A helical minibinder against a bacterial quinone reductase

The surface that the binder covered on this bacterial quinone reductase was built from loops and short stretches of helix, with exposed aromatic rings lying among polar and charged side chains. All structures and binding outcomes described here were predicted by computation, and none was measured in an experiment.

Target sequence: MSQVHSIAVIVGSLRKDSINRKVARALAELAPPSLKLSIVEIGDLPLYNEDIDLDSPPAAYTAFREALQGADGFLFVTPEYNRSVPGALKNAIDVGSRPYGKSAWGKAKPAGVVSASPGAIGGFGANQHLRQCFVFLDVLCMQQPEAYLGNAGTFFDEHGKLSEKTRPFLQNIIDAFAGHVERTLKA

Starting binder, 65 residues: SKEEQREYYKELYEQGMKDAEKEAKETGDPELYAEGAYAAEAMYEYYMRKLDEEEEEEEEDDDDR

This is the structural model for those sequences.
Amino acid sequence: MSQVHSIAVIVGSLRKDSINRKVARALAELAPPSLKLSIVEIGDLPLYNEDIDLDSPPAAYTAFREALQGADGFLFVTPEYNRSVPGALKNAIDVGSRPYGKSAWGKAKPAGVVSASPGAIGGFGANQHLRQCFVFLDVLCMQQPEAYLGNAGTFFDEHGKLSEKTRPFLQNIIDAFAGHVERTLKA
Amino acid sequence: SKEEQREYYKELYEQGMKDAEKEAKETGDPELYAEGAYAAEAMYEYYMRKLDEEEEEEEEDDDDR
Repeated sequence: MSQVHSIAVIVGSLRKDSINRKVARALAELAPPSLKLSIVEIGDLPLYNEDIDLDSPPAAYTAFREALQGADGFLFVTPEYNRSVPGALKNAIDVGSRPYGKSAWGKAKPAGVVSASPGAIGGFGANQHLRQCFVFLDVLCMQQPEAYLGNAGTFFDEHGKLSEKTRPFLQNIIDAFAGHVERTLKA
Repeated sequence: SKEEQREYYKELYEQGMKDAEKEAKETGDPELYAEGAYAAEAMYEYYMRKLDEEEEEEEEDDDDR
């Protein structure tokens, strides 16, 4: 296809050198020409509170919602905290879902989830809990592959470069996501 | 090569299964084994199937059966 789809990438960890941020950047570099991935930061979003989301919501809420509304789809790249979705990421989901009836996550937009952990299990719980959120939000998550990236620190060499062994692995994920985006947006 | 990719995916699978068993034992939580084993197997099956499909396309054999 000749059209380029914009993808808002939501990284679930906030620290600068997180493994999930490295994975997100790698996926952005590997993305086929049909996708343009841009990270939308979530760290400055005040905890969701309906009392501050009235006629004059925080500027951070407005900016975040506008970035989501402008995207054709979403890619979540997240660690797992306490077998679940990190608090900052869940807060971003909540902020984007409001006000009721005007969700910035939109209607039937495509999404993907990649959970990555330096530990063994690769964020299974966070991955599944996010998918449950998407059911309510009417966000159409790519079902396969299920991307649970265990021991993700081994994906990068001592210089932060993606290893040649891992490149096809991540390439398959982003290519599948691109196909999902294309199919979803044509429907 | 595809043979190197198959070996890499097999290594990931074997390591994932070992890690799931270890974490379940260390925490005393058998559900962590089930979750880790599921995750390792789901990824392995997907990637191995993708490699099989790519080999079939490259061979381009007509199979009349």

The binder's first helix laid Gln5, Tyr8, Tyr9 and Leu12 along the target from Lys165 to Phe169. Its second helix set Glu35 and Tyr38 against target Phe124, Ala39 and Met43 against target Tyr148, and Tyr47 against target Phe169. Each step made substitutions in the working design, the best binder so far, and they were carried forward only if computed binding went up.

The first step changed Gln5 to Phe, Tyr8 to His and Glu23 to Lys, and computed binding went down. Gln5 had rested on target Pro168, Tyr8 had hydrogen-bonded to target Thr166, and Glu23 had touched target Ile121. The variant could not be placed reliably, and no single substitution could be blamed.

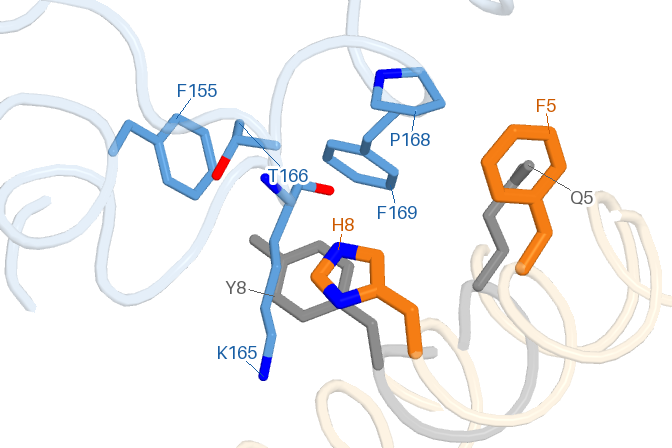
Tyr8 to His and Gln5 to Phe near target Thr166 and Pro168, with old side chains gray, new ones orange and target residues blue. In every panel, a dashed line is a polar contact in that particular model; the text counts only contacts that most of the models share.

With Tyr9 to Gln, Glu11 to Gln and Ala39 to Leu, computed binding also fell. The original residues had supplied, respectively, packing on target Phe169, a salt bridge to target Lys165 and a contact with target Tyr148. No dependable model of the complex emerged to show which mattered.

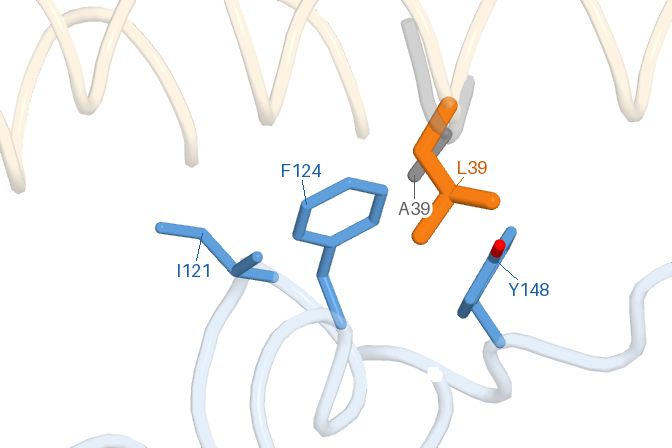
Ala39 to Leu near target Phe124 and Tyr148, with the variant overlaid on the earlier design's pose.

Asp19 to Ser left computed binding about the same. Serine kept the contact with target Ala120 but lost the hydrogen bond to target Asn151, suggesting that this bond contributed little in the starting design. Asp19 stayed.

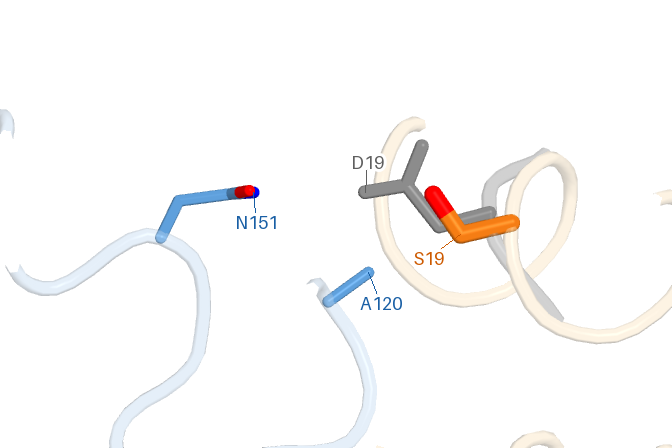
Asp19 to Ser beside target Ala120 and Asn151.

Gly16 to Asn, in the first helix, raised computed binding. Glycine had made no lasting contact, whereas asparagine lay against target Gly150 and hydrogen-bonded to target Asn151. A short amide probably suited this polar loop. Elsewhere, binder Glu35 gained a salt bridge to target Arg83, while binder Glu11 lost its own to target Lys165. Asn16 entered the working design.

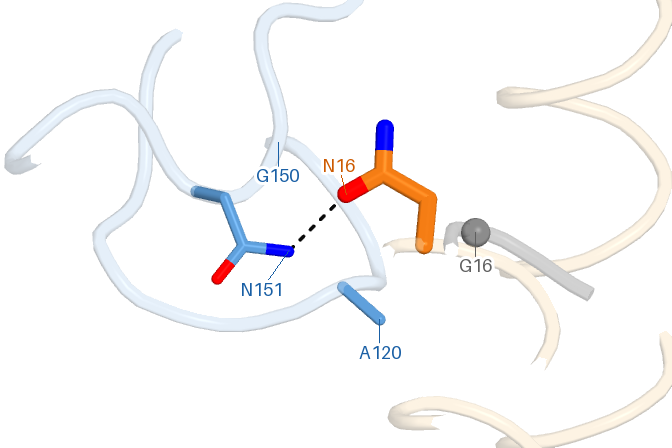
Gly16 to Asn beside target Gly150 and Asn151.

When Tyr38 was changed to Gln, computed binding dropped. The tyrosine had lain against target Phe124 and Tyr148 and hydrogen-bonded to target Glu146. The variant had no clear placement, plausibly because glutamine can form hydrogen bonds but offers no aromatic face.

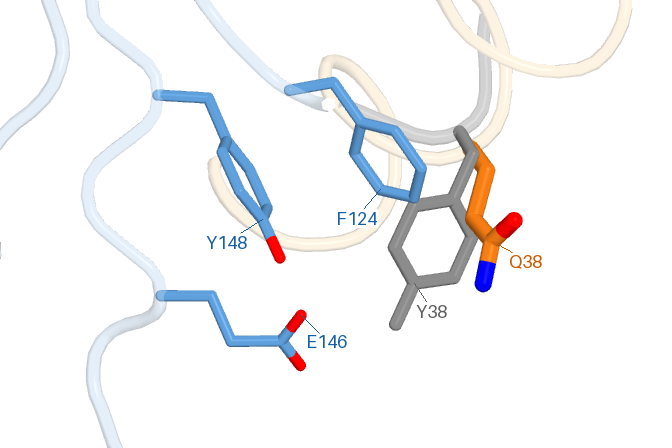
Tyr38 to Gln among target Phe124, Glu146 and Tyr148.

Tyr46 to Trp, in the second helix, sent computed binding up. Tyrosine had touched target Gln144 and Pro145, while tryptophan spanned from Pro145 to target Asn172 and Ile173. The larger ring system probably buried more nonpolar surface between the target's loop and helix. Binder Met43 also reached target Pro145, and Trp46 was carried forward.

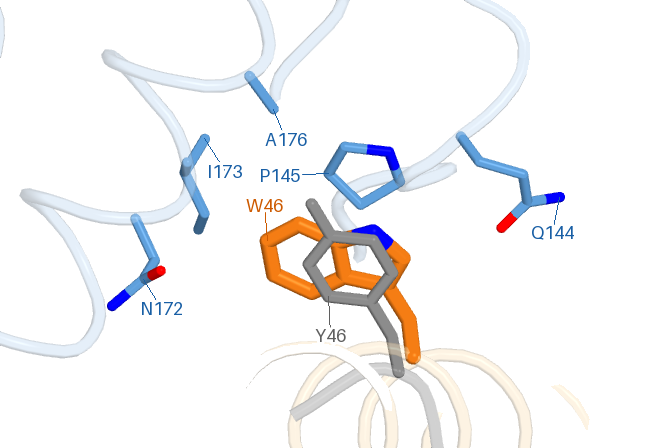
Tyr46 to Trp near target Pro145, Asn172 and Ile173.

Pairing Trp46 to Lys with Glu54 to Thr lowered computed binding sharply, and the binder could not be positioned with confidence. Glu54 had only grazed target Asn172, so trading the well-packed indole for a flexible, charged chain was the likelier cause, although the step did not separate them.

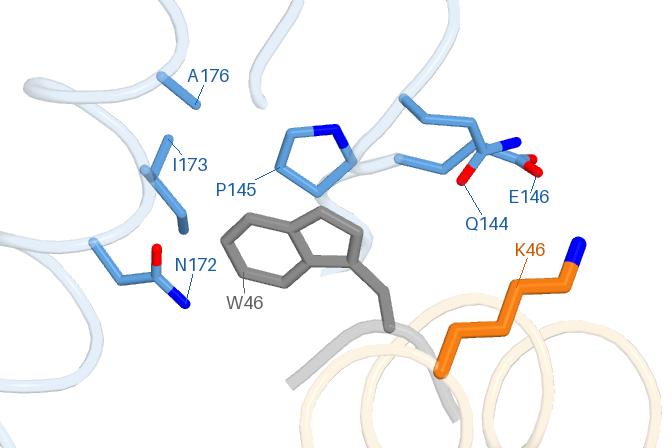
Trp46 to Lys near target Pro145, Asn172 and Ile173.

Tyr8 to Ser, Ala39 to Val and Met43 to Phe together brought a large fall in computed binding. Tyr8 had engaged target Lys165 and Thr166, Ala39 had met target Tyr148, and Met43 had fitted among target Pro145, Ala147, Tyr148 and Phe169. The lost tyrosine ring or the stiffer side chains in the second helix could have been responsible, but there was no trustworthy pose to inspect.

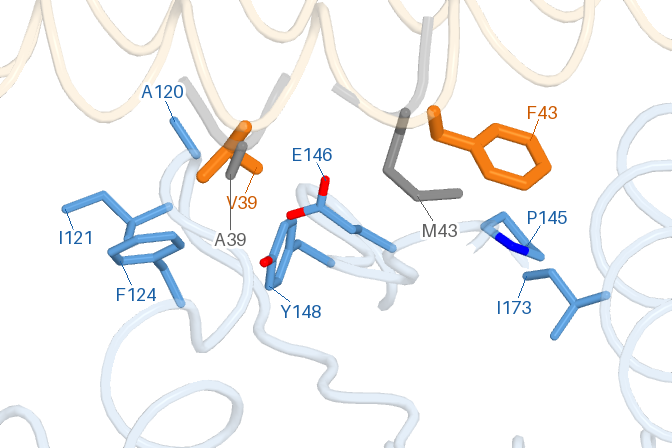
Met43 to Phe and Ala39 to Val near target Phe124, Pro145 and Tyr148.

After Leu12 to Ala, Glu35 to Phe and Ala39 to Met, computed binding went far down. The replaced residues had leaned on the target's Phe155, Phe124 and Tyr148, respectively. The variant found no reliable position, leaving the individual effects unresolved.

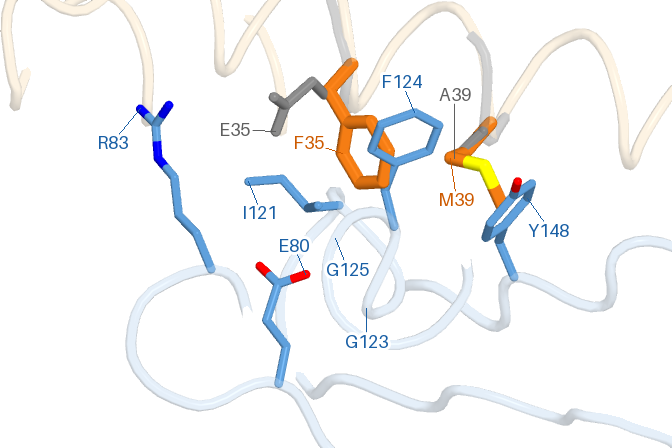
Ala39 to Met and Glu35 to Phe near target Arg83, Phe124 and Tyr148, with the variant overlaid on the earlier design's pose.

Ala20 to Leu made no appreciable difference to computed binding. Leucine settled against target Ala120, which alanine had only brushed, but binder Glu23 lost a hydrogen bond to the backbone of that same residue. Gain and loss may have cancelled, and Ala20 remained.

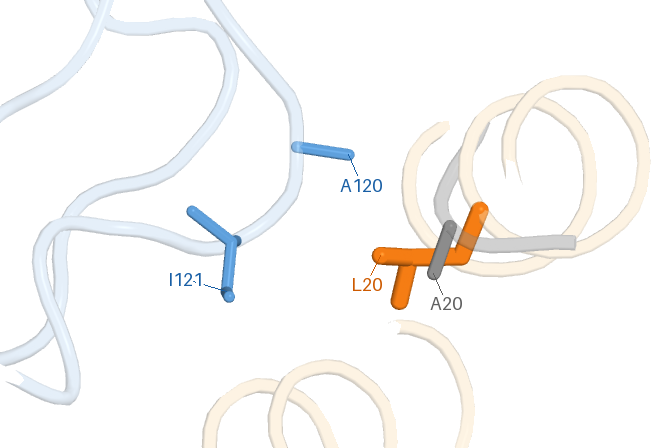
Ala20 to Leu beside target Ala120 and Ile121.

The next step combined Glu35 to Asp, Ala39 to Ile and Glu54 to Arg, and computed binding fell steeply. No dependable pose showed what became of the contacts with target Phe124 and Tyr148. Every larger residue tried at binder position 39 had now accompanied a decline, hinting at little room beside Tyr148, though none had been tested alone.

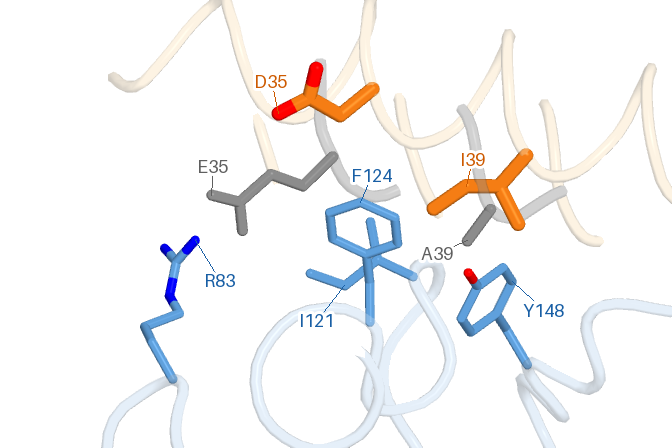
Ala39 to Ile and Glu35 to Asp near target Arg83, Phe124 and Tyr148.

Asp19 to Ser was tried again, now alongside Asn16 and Trp46, and computed binding went down. Serine kept the hydrogen bond to target Asn151 and added contact with target Ala120, so the local contacts did not explain the decline. Farther away, binder Trp46 lost touch with target Ile173. A substitution that was neutral in one design thus proved costly in another.

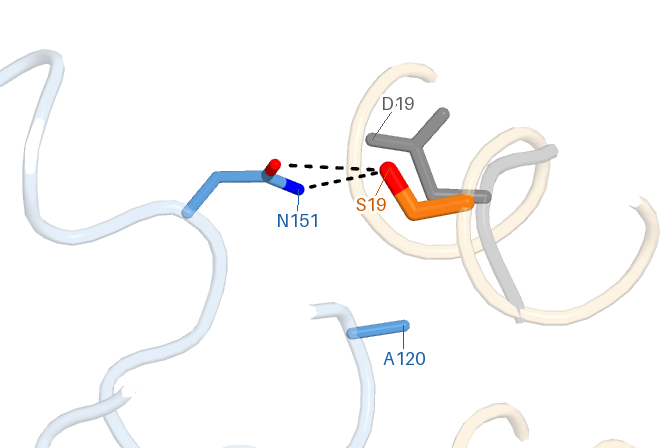
Asp19 to Ser with target Ala120 and Asn151.

Changing Glu35 to Tyr reduced computed binding. The ring kept the contact with target Phe124 and reached target Ile121, but binder Met43 and Trp46 parted from target Pro145 and Ile173, respectively. The bulky ring may have shifted the second helix at the expense of packing farther along it.

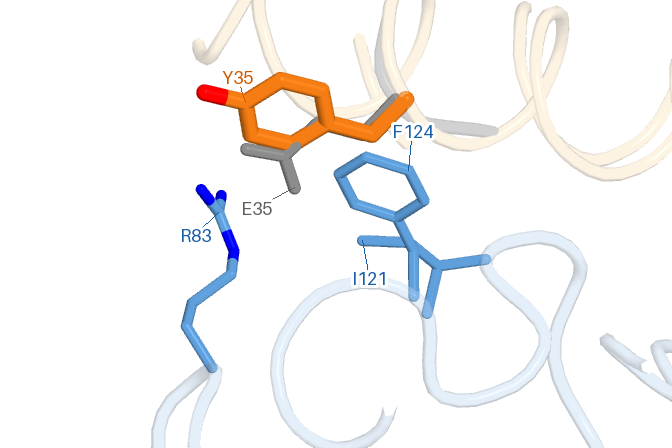
Glu35 to Tyr among target Arg83, Ile121 and Phe124.

Asn16 to Tyr with Glu54 to Asn drove computed binding far down. Tyr16 hydrogen-bonded to the backbone of target Gly150 but gave up the bond to target Asn151, and Asn54 made no stable contact. Binder Tyr8 also left target Thr166, and binder Leu12 moved from target Phe155 to Phe169, as though the larger residue had displaced the first helix.

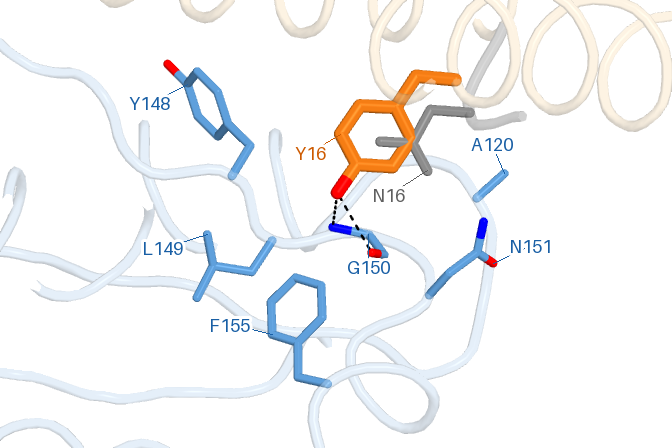
Asn16 to Tyr near target Gly150, Asn151 and Phe155.

With Asn16 to Met, Glu35 to His and Lys50 to Ile, computed binding again dropped heavily. Met16 still touched target Gly150, and His35 met target Ile121 and Phe124, but neither binder position 16 nor 19 now hydrogen-bonded to target Asn151. Ile50 also lacked the lysine's contact with target Asn172. The missing hydrogen bonds were a plausible but unproven cause.

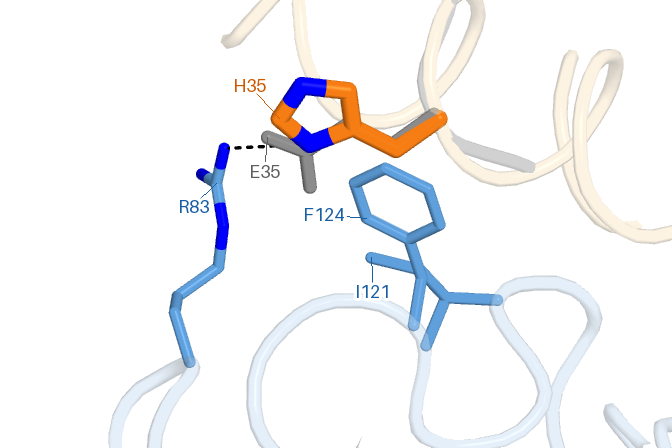
Glu35 to His among target Arg83, Ile121 and Phe124.

Trp46 to Val alone produced a large drop in computed binding and left the binder's placement uncertain. Valine was presumably too short to bridge target Pro145 and Ile173. Together with the tyrosine and lysine variants, this pointed to a preference for a broad aromatic surface here.

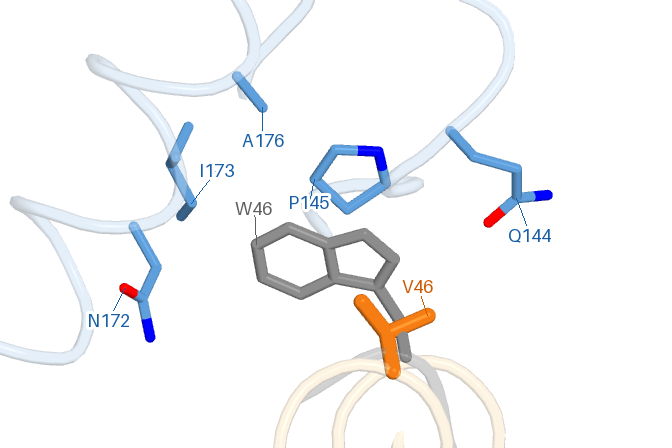
Trp46 to Val near target Pro145, Asn172 and Ile173.

When Gln15 to Leu was combined with Glu54 to Asn, computed binding rose. Both original residues had only skimmed the target, whereas Leu15 rested against target Asn151 and Asn54 hydrogen-bonded to target Asn172. Either could have helped, although Asn54 had made no such bond when paired with Tyr16. Both joined the working design.

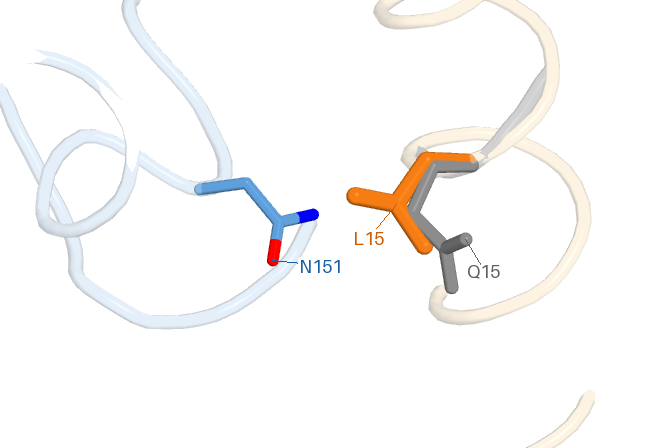
Gln15 to Leu beside target Asn151.

Lys2 to Phe, Glu35 to Ile and Ala42 to Arg took computed binding up. Arg42 formed a salt bridge with target Glu146 and lay along target Tyr148, both of which alanine had scarcely reached, while binder Tyr38 relinquished them. Ile35 gave up the glutamate's salt bridge to target Arg83 but kept its packing on target Ile121 and Phe124, a nonpolar patch that may suit a compact aliphatic group. Binder position 2 had no lasting contact before or after. All three substitutions were kept, with their separate contributions unknown.

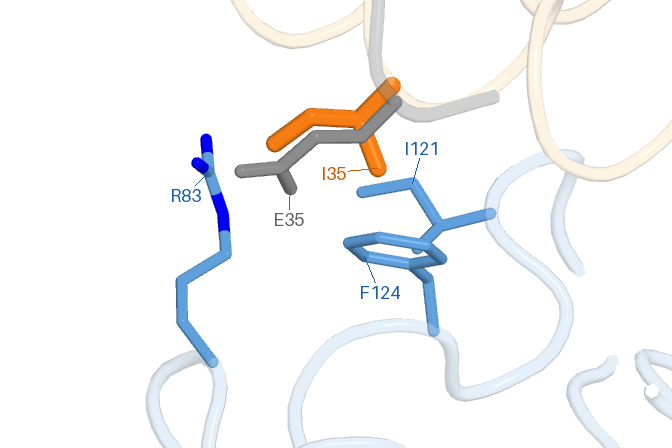
Glu35 to Ile among target Arg83, Ile121 and Phe124.

The resulting design was the best overall, with computed binding far above the start and a confidently predicted interface. It carried Phe2, Leu15, Asn16, Ile35, Arg42, Trp46 and Asn54.

Final sequence: SFEEQREYYKELYELNMKDAEKEAKETGDPELYAIGAYAAERMYEWYMRKLDENEEEEEEDDDDR

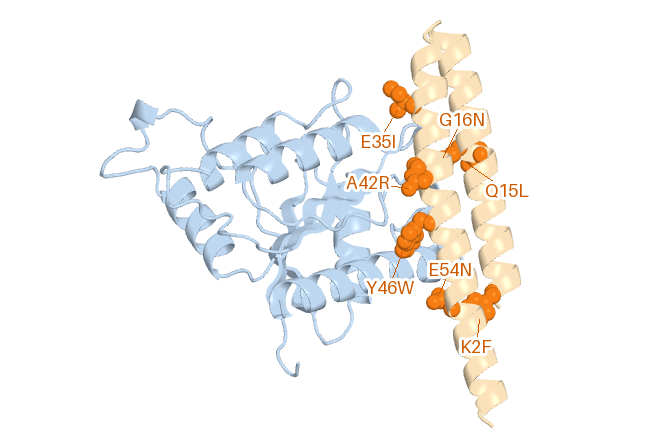
The whole final complex, with the target pale blue, the binder pale orange and side chains that differ from the start as orange spheres.

For this target, the predictions most directly favored a large aromatic residue at binder position 46, spanning target Pro145 and Ile173, a short amide at 16, hydrogen-bonding to target Asn151, and tyrosine at 38, against target Phe124. Aspartate at 19 was preferred to serine once Asn16 and Trp46 were present. With less certainty, since the evidence came from combined substitutions, they favored leucine at 15, isoleucine at 35, arginine at 42 facing target Glu146 and asparagine at 54 facing target Asn172, along with keeping the binder's Tyr8, Tyr9, Leu12 and Met43. They disfavored a small or charged residue at 46, tyrosine and perhaps other rings at 35, and probably bulky residues at 16 or anything larger than alanine at 39.